# An antibody Fv against a Gag-Pol polyprotein, mutation by mutation

The starting design was an antibody Fv modelled against a mostly helical site in a Gag-Pol polyprotein sequence from Tanacetum cinerariifolium.

Starting design: VH: QVQLVQSGAEVKKPGSSVKVSCKASGGTNILAQIHWVRQAPGQGLEWIGRIFLALGVTNYNQKFKGRATITADKSTSTAYMELSSLRSEDTAVYYCARGGSGNRSLLAYWGQGTLVTVSS VL: QIQLTQSPSSLSASVGDRVTITCSASSSVNILYWYQQKPGKAPKAWIYLTSKLESGVPSRFSGSGSGTDYTLTISSLQPEDFATYYCQQFDYNLVTFGGGTKVEIK

Target: MEASSKDRPPMLAPGNYVQWKSRIKRYIDNKPNHELIHYCLENPPYELGWKDKEVPTSEGSLVTKTERVNETYKNVSQDIRDQLNAEAEAVQIILTRIDNDIYSTVDACPNACEMWKAIERLK

Computed backbone of the complex, before any changes:
């Protein structure tokens, strides 16, 4: 459920960075996945890609081999999907509440962690 | 590498609805935003709205709010745009487009377009 | 919502001419992009963040502007530049396109 407009963090503006940051964190705290979202502000996201996986050599075998698997959102664990969803939400929370004069600089960042750092440096 | 493949052309009667699909593939773009843009014959580009593919959160051009519904299926990396109460002026090519990795508001990748013709 | 007005709506010019297309916003914007579209094809991202050229865009193209007034300039028009050019803004999660400028080669 989306918070009411009354509960949404204010737009970032001159002189309100500390208040804005506190309000962002409080808004995140109201989300079911708040721990993962907070994690995404401090850490780079999981990167999908080709990974080495241990797979059985035949159906039912206890003997395994290493195989390169191309990860997709669909074929990864739920824990990884949860991290990816939290990252996407963190990006959305940041990009919807920053002022226009720094939007392009923040948008250029590859992830929420870099966005969070960039905003701190600019303000 | 990033590819957006749209569903085929449609012919519709006034008052009906159309649902166009856009399947994203390639790279790590499943967390991308998918935009829908239409272009009537001989006319300019008109933004309909966008969706965060993994989240389902949407933003709409106010002109289409109430008639356009944008949805996503995370398991197939597919976005959908449904336009209801069709009129002849809704005849257009409908595009999906995706933001770039370092400029999410720039529409860097475009689908091939889906012609929707509304006629009686 | 912000309105973008492009001027002119169409133009004809000779190979080698300097061409300037304008995009005026109803209120100040910070993010302005340009797209090139050829007949029967999807648009291509052309200029981003006012003045930065996408990969493969010839150096004869340039962009400038701030606030409400933006331009795309072709320093020496070439036959392959026949196309329609659109400006786009992004403001608070909403997108608006200009009406387009069709460039024809004499």
């Amino acid at each position: 459920m989306e918070a009411s407009s009354k509960d949404r963090p204010p737009m970032l503006a001159p002189g309100n960075y500390v208040q804005w940051k506190s309000r962002i964190k409080r808004y995140i705290d109201n989300k079911p996945n708040h721990e993962l979202i907070h994690y995404c502000l401090e850490n780079p996201p999981y990167e999908l890609g080709w990974k080495d996986k241990e797979v059985p050599t035949s159906e039912g075998s206890l003997v395994t081999k290493t195989e390169r698997v191309n990860e997709t959102y669909k074929n990864v664990s739920q824990d990884i999907r949860d991290q990816l969803n939290a990252e996407a939400e963190a990006v959305q929370i940041i990009l919807t509440r920053i002022d226009n004069d720094i939007y392009s600089t923040v948008d250029a960042c590859p992830n929420a962690c870099e966005m969070w750092k960039a905003i701190e440096r600019l303000k | 590498q990033v590819q957006l493949v749209q569903s085929g052309a449609e012919v519709k009667k006034p008052g009906s609805s159309v649902k166009v699909s856009c399947k994203a593939s390639g790279g790590t773009n499943i967390l991308a935003q998918i935009h829908w843009v239409r272009q009537a014959p001989g006319q300019g580009l008109e933004w309909i709205g966008r969706i965060f593919l993994a989240l389902g959160v949407t933003n709409y051009n106010q002109k289409f709010k109430g008639r356009a519904t944008i949805t996503a299926d995370k398991s197939t990396s597919t976005a959908y745009m449904e336009l209801s109460s069709l009129r002849s002026e809704d005849t257009a090519v409908y595009y999906c487009a995706r933001g770039g990795s370092g400029n999410r508001s720039l529409l860097a990748y475009w689908g091939q377009g889906t012609l929707v013709t509304v006629s009686s | 919502q912000i309105q973008l007005t492009q001027s002119p709506s169409s133009l004809s010019a000779s190979v080698g001419d300097r061409v300037t297309i304008t995009c005026s916003a109803s209120s100040s914007v910070n993010i302005l992009y340009w797209y090139q579209q050829k007949p029967g094809k999807a648009p291509k991202a052309w200029i981003y963040l006012t003045s930065k050229l996408e990969s493969g865009v010839p150096s004869r193209f340039s962009g400038s502007g701030s606030g409400t007034d933006y331009t795309l300039t072709i320093s020496s028009l070439q036959p392959e530049d026949f196309a329609t050019y659109y400006c786009q803004q992004f403001d608070y999660n909403l997108v608006t396109f200009g009406g387009g400028t069709k460039v024809e080669i004499k």

Antibody residues carry HC or LC for heavy or light chain, and unprefixed residues are the target's. Numbering runs sequentially along each chain.

CDR-H1 lay against Leu48, Tyr73 and Ala88, and CDR-H2 covered the helix bearing Ala88, Glu89 and Gln92. From CDR-H3, HC Arg104 formed a salt bridge with Asp107, while the light chain sat around Asn100, Tyr103 and Ser104. All structures and binding effects here were computed and would need testing at the bench.

## 1. LC N93Q

LC Asn93, in CDR-L3, rested against Thr96. For predicted binding, lengthening it to glutamine was strongly beneficial, and this design became the current lead. The amide now hydrogen-bonded to the Leu95 backbone, probably brought within reach by the extra methylene.

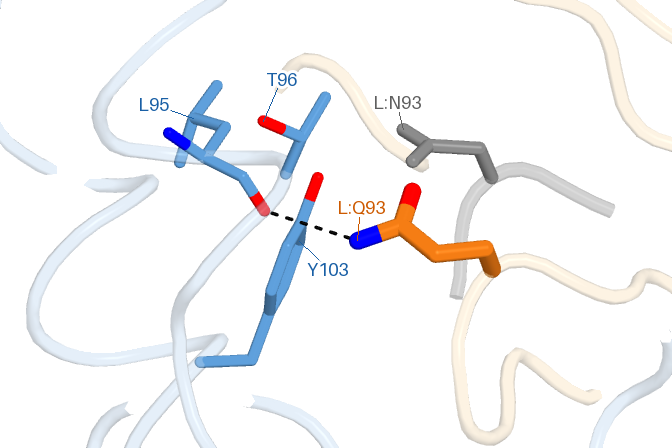
LC N93Q near Leu95, Thr96 and Tyr103, with the old side chain gray, the new one orange and target residues blue. In every panel, a dashed line is a polar contact in that particular model; the text counts only contacts that most of the models share.

## 2. HC T28N, S101G and R104G

HC Thr28 packed against Leu48, and HC Ser101 grazed Cys109 and Pro110. HC Arg104 bonded to the backbone of both, as well as holding Asp107. The mutations seemed to enhance predicted affinity and were carried forward.

The pose shifted, and HC Asn28 hydrogen-bonded to the backbone of Tyr46 and Leu48. HC Gly101 remained marginal and HC Gly104 had no stable partner, but framework HC Lys74 gained bonds to Tyr73 and Asn85. An amide suits exposed loop backbone, so these gains may have outweighed the lost arginine.

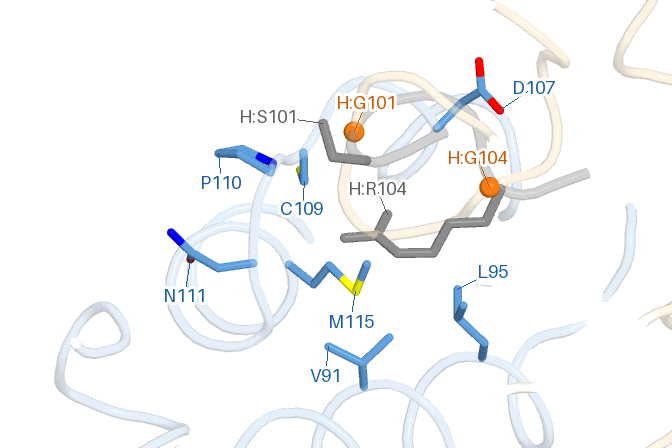
HC R104G and S101G beside Asp107, Cys109 and Pro110.

## 3. HC Q33F, G101S and G104R

HC Gln33 only brushed Leu95, and the two glycines, reverted here, offered little contact. For this variant the modelled strength of binding grew, making it the current lead.

HC Arg104 recovered its salt bridge and backbone bonds, while HC Ser101 stayed peripheral. HC Phe33 scarcely reached Gln92, although HC Phe52 gained packing against Ala88 and Val91. Having the arginine and HC Asn28 together plausibly helped; the new phenylalanine's share could not be separated.

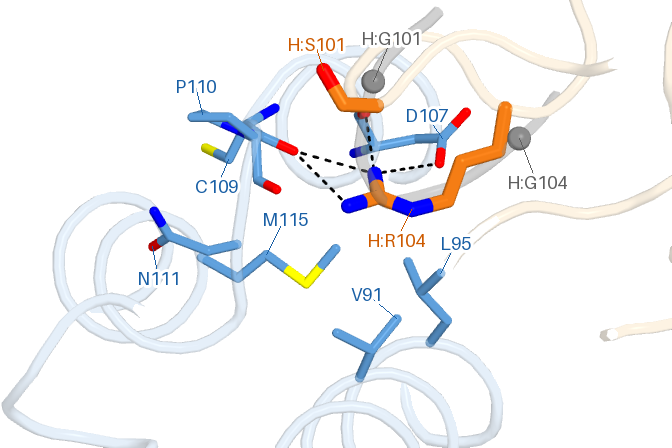
HC G104R and G101S beside Asp107, Cys109 and Pro110.

## 4. HC N28S, L55I and N103R

HC Asn28 held the Tyr46 and Leu48 backbone, HC Leu55 covered Ala88, Glu89 and Gln92, and HC Asn103 shared a main-chain bond with Asp107. The calculation gave weaker binding, so the current lead stood.

HC Ile55 kept leucine's partners, but HC Ser28 and HC Arg103 lost the hydrogen bonds at their positions. Those losses were the likelier cause, with serine perhaps too short to span the loop.

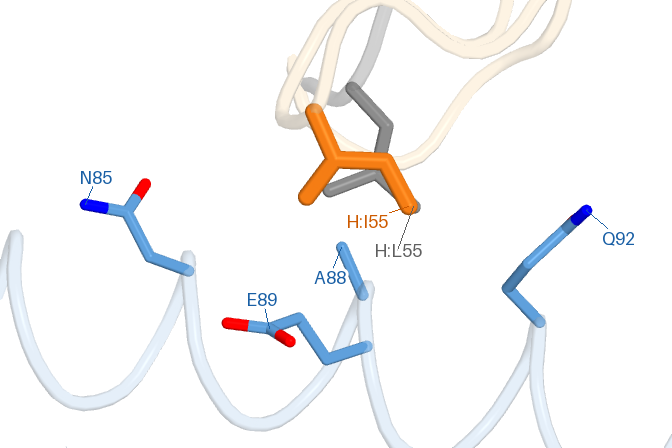
HC L55I against Ala88, Glu89 and Gln92.

## 5. HC N28G, L55K and G102E

Alongside loop-binding HC Asn28 and helix-packing HC Leu55, this design changed HC Gly102, which skimmed Asp107 through Pro110. As far as predicted binding went, the combination was severely detrimental and was dropped.

HC Lys55 formed a salt bridge with Glu89, but HC Gly28 lost the loop bonds. HC Glu102 made little contact, and its two following neighbours lost backbone bonds to Asp107. An acid so near that aspartate may have unsettled CDR-H3.

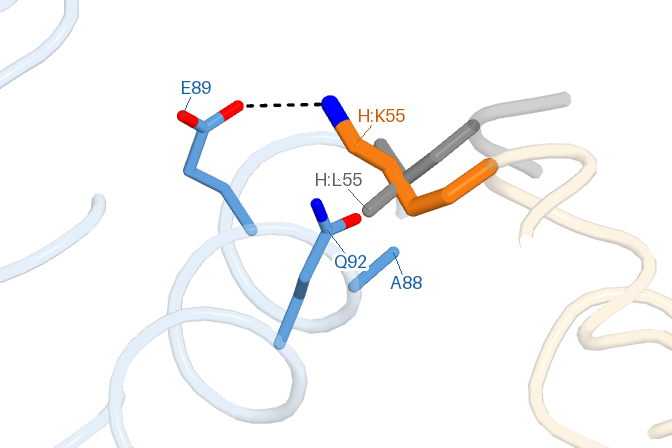
HC L55K against Ala88, Glu89 and Gln92.

## 6. HC F52M and S101K, LC D91S

HC Phe52 lay across Ala88, Val91 and Gln92, HC Ser101 grazed Cys109 and Pro110, and LC Asp91 hydrogen-bonded to Asn100. Replacing them seemed to leave computed affinity intact, and the current lead was kept.

HC Met52 retained only Ala88 and LC Ser91 lost the bond, while HC Lys101 paired with Glu47 and leaned on Pro110. Gains and losses may have cancelled.

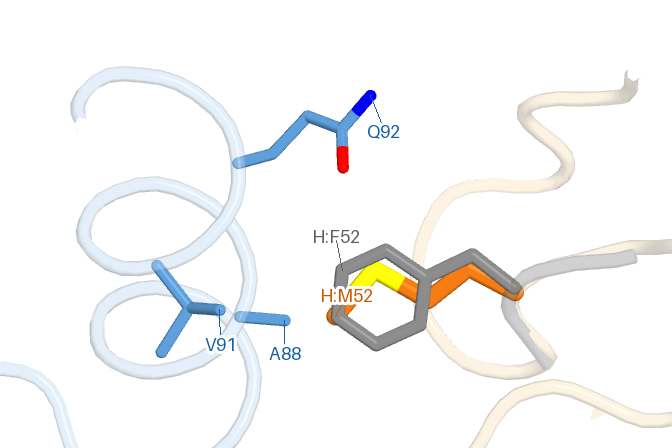
HC F52M over Ala88, Val91 and Gln92.

## 7. HC L31I and S105R, LC N30E

HC Leu31 nestled among Pro45, Leu84, Glu87 and Ala88. HC Ser105 lightly touched Asp107, as LC Asn30 did Asn100, Asp101 and Ser104. For this variant, predicted binding strength shrank sharply, and it was set aside.

HC Arg105 and LC Glu30 both engaged Asn100, but HC Ile31 kept only Ala88, and HC Asn28 lost its Tyr46 bond. Branching nearer the backbone probably fitted the leucine's niche poorly, though that mutation was not tested alone.

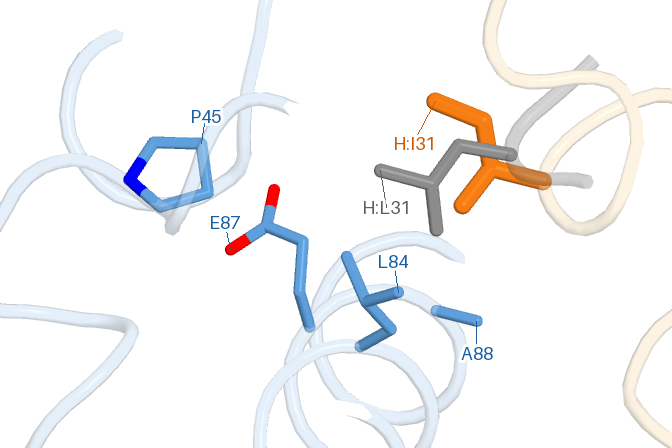
HC L31I among Pro45, Leu84, Glu87 and Ala88.

## 8. HC L31R and R104V, LC Y92H

HC Leu31 filled that same niche, HC Arg104 held Asp107, Cys109 and Pro110, and LC Tyr92 rested on Asn100. Much weaker binding was computed, and none of the mutations was retained.

In a shifted pose, HC Arg31 bonded to the backbone of Val106, Asp107 and Cys109. HC Val104 touched Leu95, LC His92 had no lasting contact, and HC Asn28 let go of its loop. The new arginine may have drawn CDR-H1 toward the site the old one had vacated.

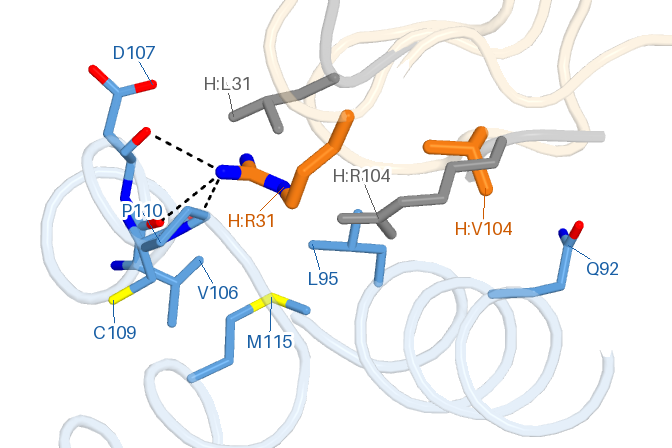
HC L31R and R104V near Leu95, Asp107 and Cys109, with the old binder superposed on the new pose.

## 9. HC R104Y

This mutation alone replaced the arginine that paired with Asp107 and bonded to the adjoining backbone. In terms of modelled binding it was neutral, so arginine stayed.

HC Tyr104 packed against Val91, Leu95, Asp107 and Met115, kept the main-chain bond to Asp107, and bonded to the Pro110 backbone. Burying the ring apparently compensated for the salt bridge, suggesting that charge was not essential here.

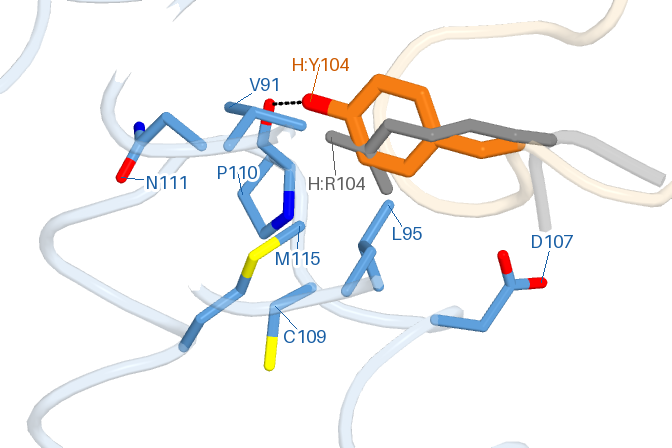
HC R104Y among Val91, Leu95, Asp107, Pro110 and Met115.

## 10. HC I30L, F52L and N103G

HC Ile30 contacted Tyr73 and Leu84, HC Phe52 covered Ala88, Val91 and Gln92, and HC Asn103 bonded to the Asp107 backbone. The set appeared to diminish predicted affinity and was not kept.

HC Leu30 preserved its partners, but HC Leu52 reached only Gln92 and HC Gly103 lost the bond. HC Asn28 also lost its loop contacts, so the cost may have been spread across all three heavy-chain loops.

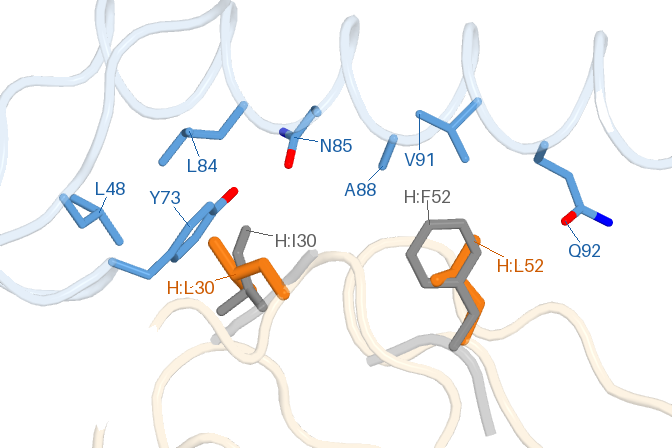
HC I30L and F52L near Tyr73, Leu84, Ala88, Val91 and Gln92.

## 11. HC L55I and S105W, LC I31L

HC Leu55 lay on Ala88, Glu89 and Gln92, HC Ser105 brushed Asp107, and LC Ile31 met Ser104. For this variant the expected strength of binding persisted, without displacing the current lead.

HC Ile55 kept only Gln92, HC Trp105 hydrogen-bonded to Tyr103, and LC Leu31 still met Ser104. This tolerance hinted that isoleucine had not been the main problem in design 4.

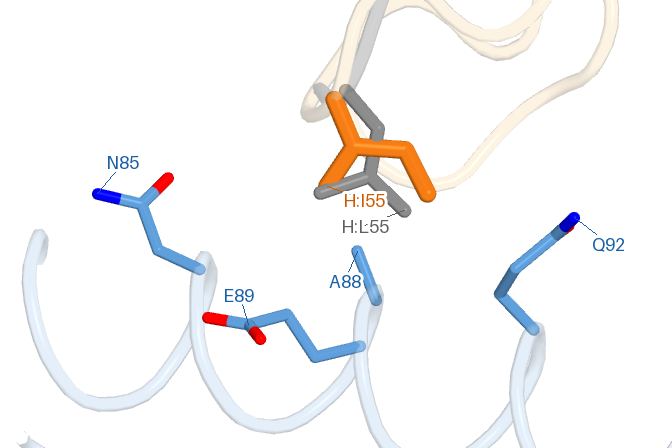
HC L55I beside Asn85, Ala88, Glu89 and Gln92.

## 12. HC L55R, LC L49N and D91N

HC Leu55 sat on its helix, LC Leu49 grazed Ser104, and LC Asp91 bonded to Asn100. Computed binding was essentially unaltered, and the current lead remained.

HC Arg55 kept the packing while adding a salt bridge to Glu89 and a bond to Gln92. LC Asn49 made no steady contact, and LC Asn91 preserved the Asn100 bond. The added polar contacts perhaps only repaid the cost of shedding water.

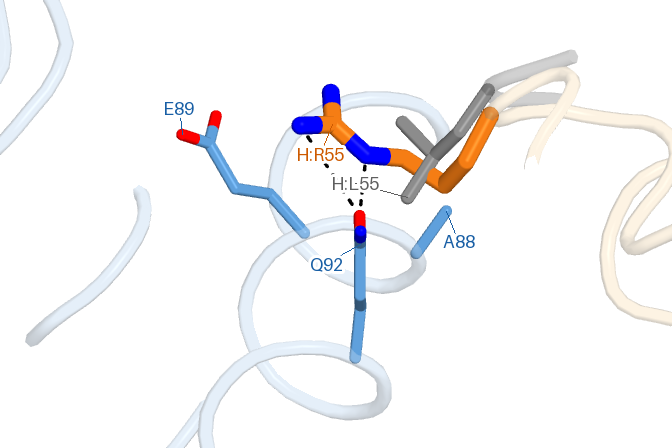
HC L55R against Ala88, Glu89 and Gln92.

## 13. HC L55V

Here only the leucine covering Ala88, Glu89 and Gln92 was shortened. For predicted binding the mutation was neutral, and it was not adopted. HC Val55 gave up Glu89 but kept the other two, suggesting that the glutamate contact mattered little.

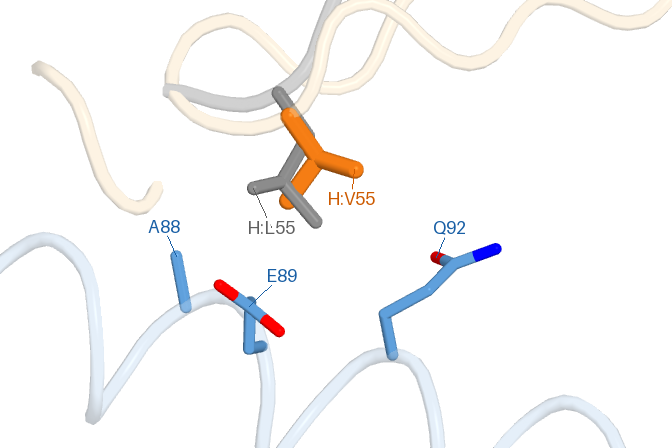
HC L55V against Ala88, Glu89 and Gln92.

## 14. HC V57S and S101M, LC Q93W

HC Val57 skimmed Gln92, and HC Ser101 grazed Cys109 and Pro110. LC Gln93, in the current lead, only brushed Leu95 and Tyr103. The mutations seemed to leave modelled affinity about where it was, and were not taken up.

HC Ser57 bonded to Gln92, HC Met101 packed against Pro110, and LC Trp93 covered Leu95, Thr96 and Tyr103. HC Ile30 lost Leu84, but the contacts did not clearly explain the lack of gain.

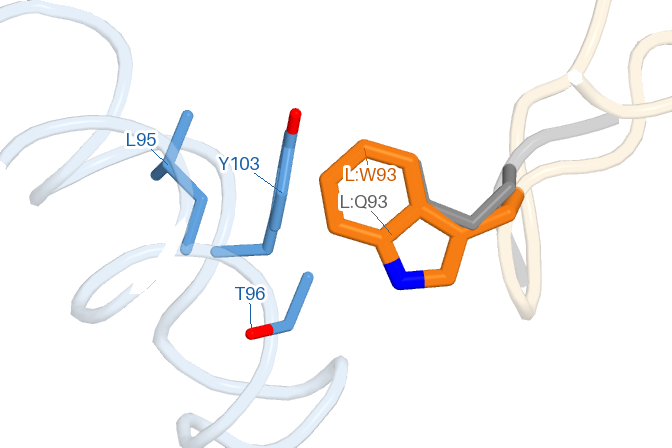
LC Q93W near Leu95, Thr96 and Tyr103.

## The overall best design and what the target favored

Design 3 finished best, with far stronger predicted binding than the start and a confidently modelled interface. It carried HC T28N, HC Q33F and LC N93Q.

Final design: VH: QVQLVQSGAEVKKPGSSVKVSCKASGGNNILAFIHWVRQAPGQGLEWIGRIFLALGVTNYNQKFKGRATITADKSTSTAYMELSSLRSEDTAVYYCARGGSGNRSLLAYWGQGTLVTVSS VL: QIQLTQSPSSLSASVGDRVTITCSASSSVNILYWYQQKPGKAPKAWIYLTSKLESGVPSRFSGSGSGTDYTLTISSLQPEDFATYYCQQFDYQLVTFGGGTKVEIK

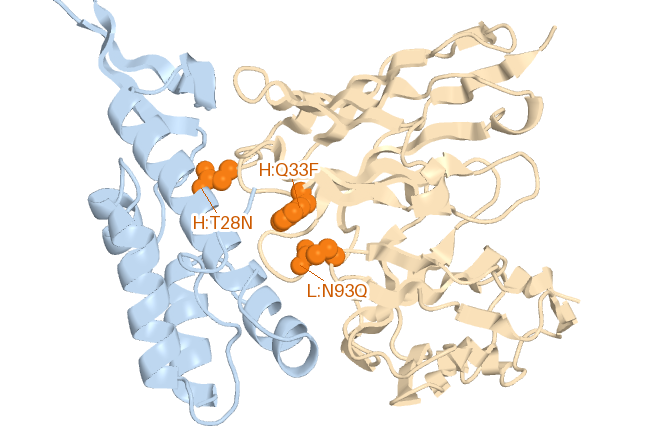
The final complex, with the target pale blue, the binder pale orange and side chains differing from the start as orange spheres.

The predictions favored HC Asn28 to bond with the Tyr46 and Leu48 backbone, HC Leu31 in the niche by Pro45 and Leu84, and aromatic HC Phe52 over Ala88 to Gln92, though all three were judged within combined mutations and methionine was tolerated at the last. At HC 104, arginine's polar network and tyrosine's packing served about equally. The light chain covered Asn100 to Ser104, and glutamine clearly beat asparagine at LC 93, even though its backbone bond did not persist.

HC 55 accepted aliphatic side chains or arginine, with no evident reward for pairing with Glu89. The predictions disfavored combinations that shortened HC 28, put isoleucine or arginine at HC 31, or broke the main-chain bond from HC 103 to Asp107. Every design predicted to bind more weakly had loosened the hold of HC 28 on the Tyr46 loop, making that the first contact to preserve.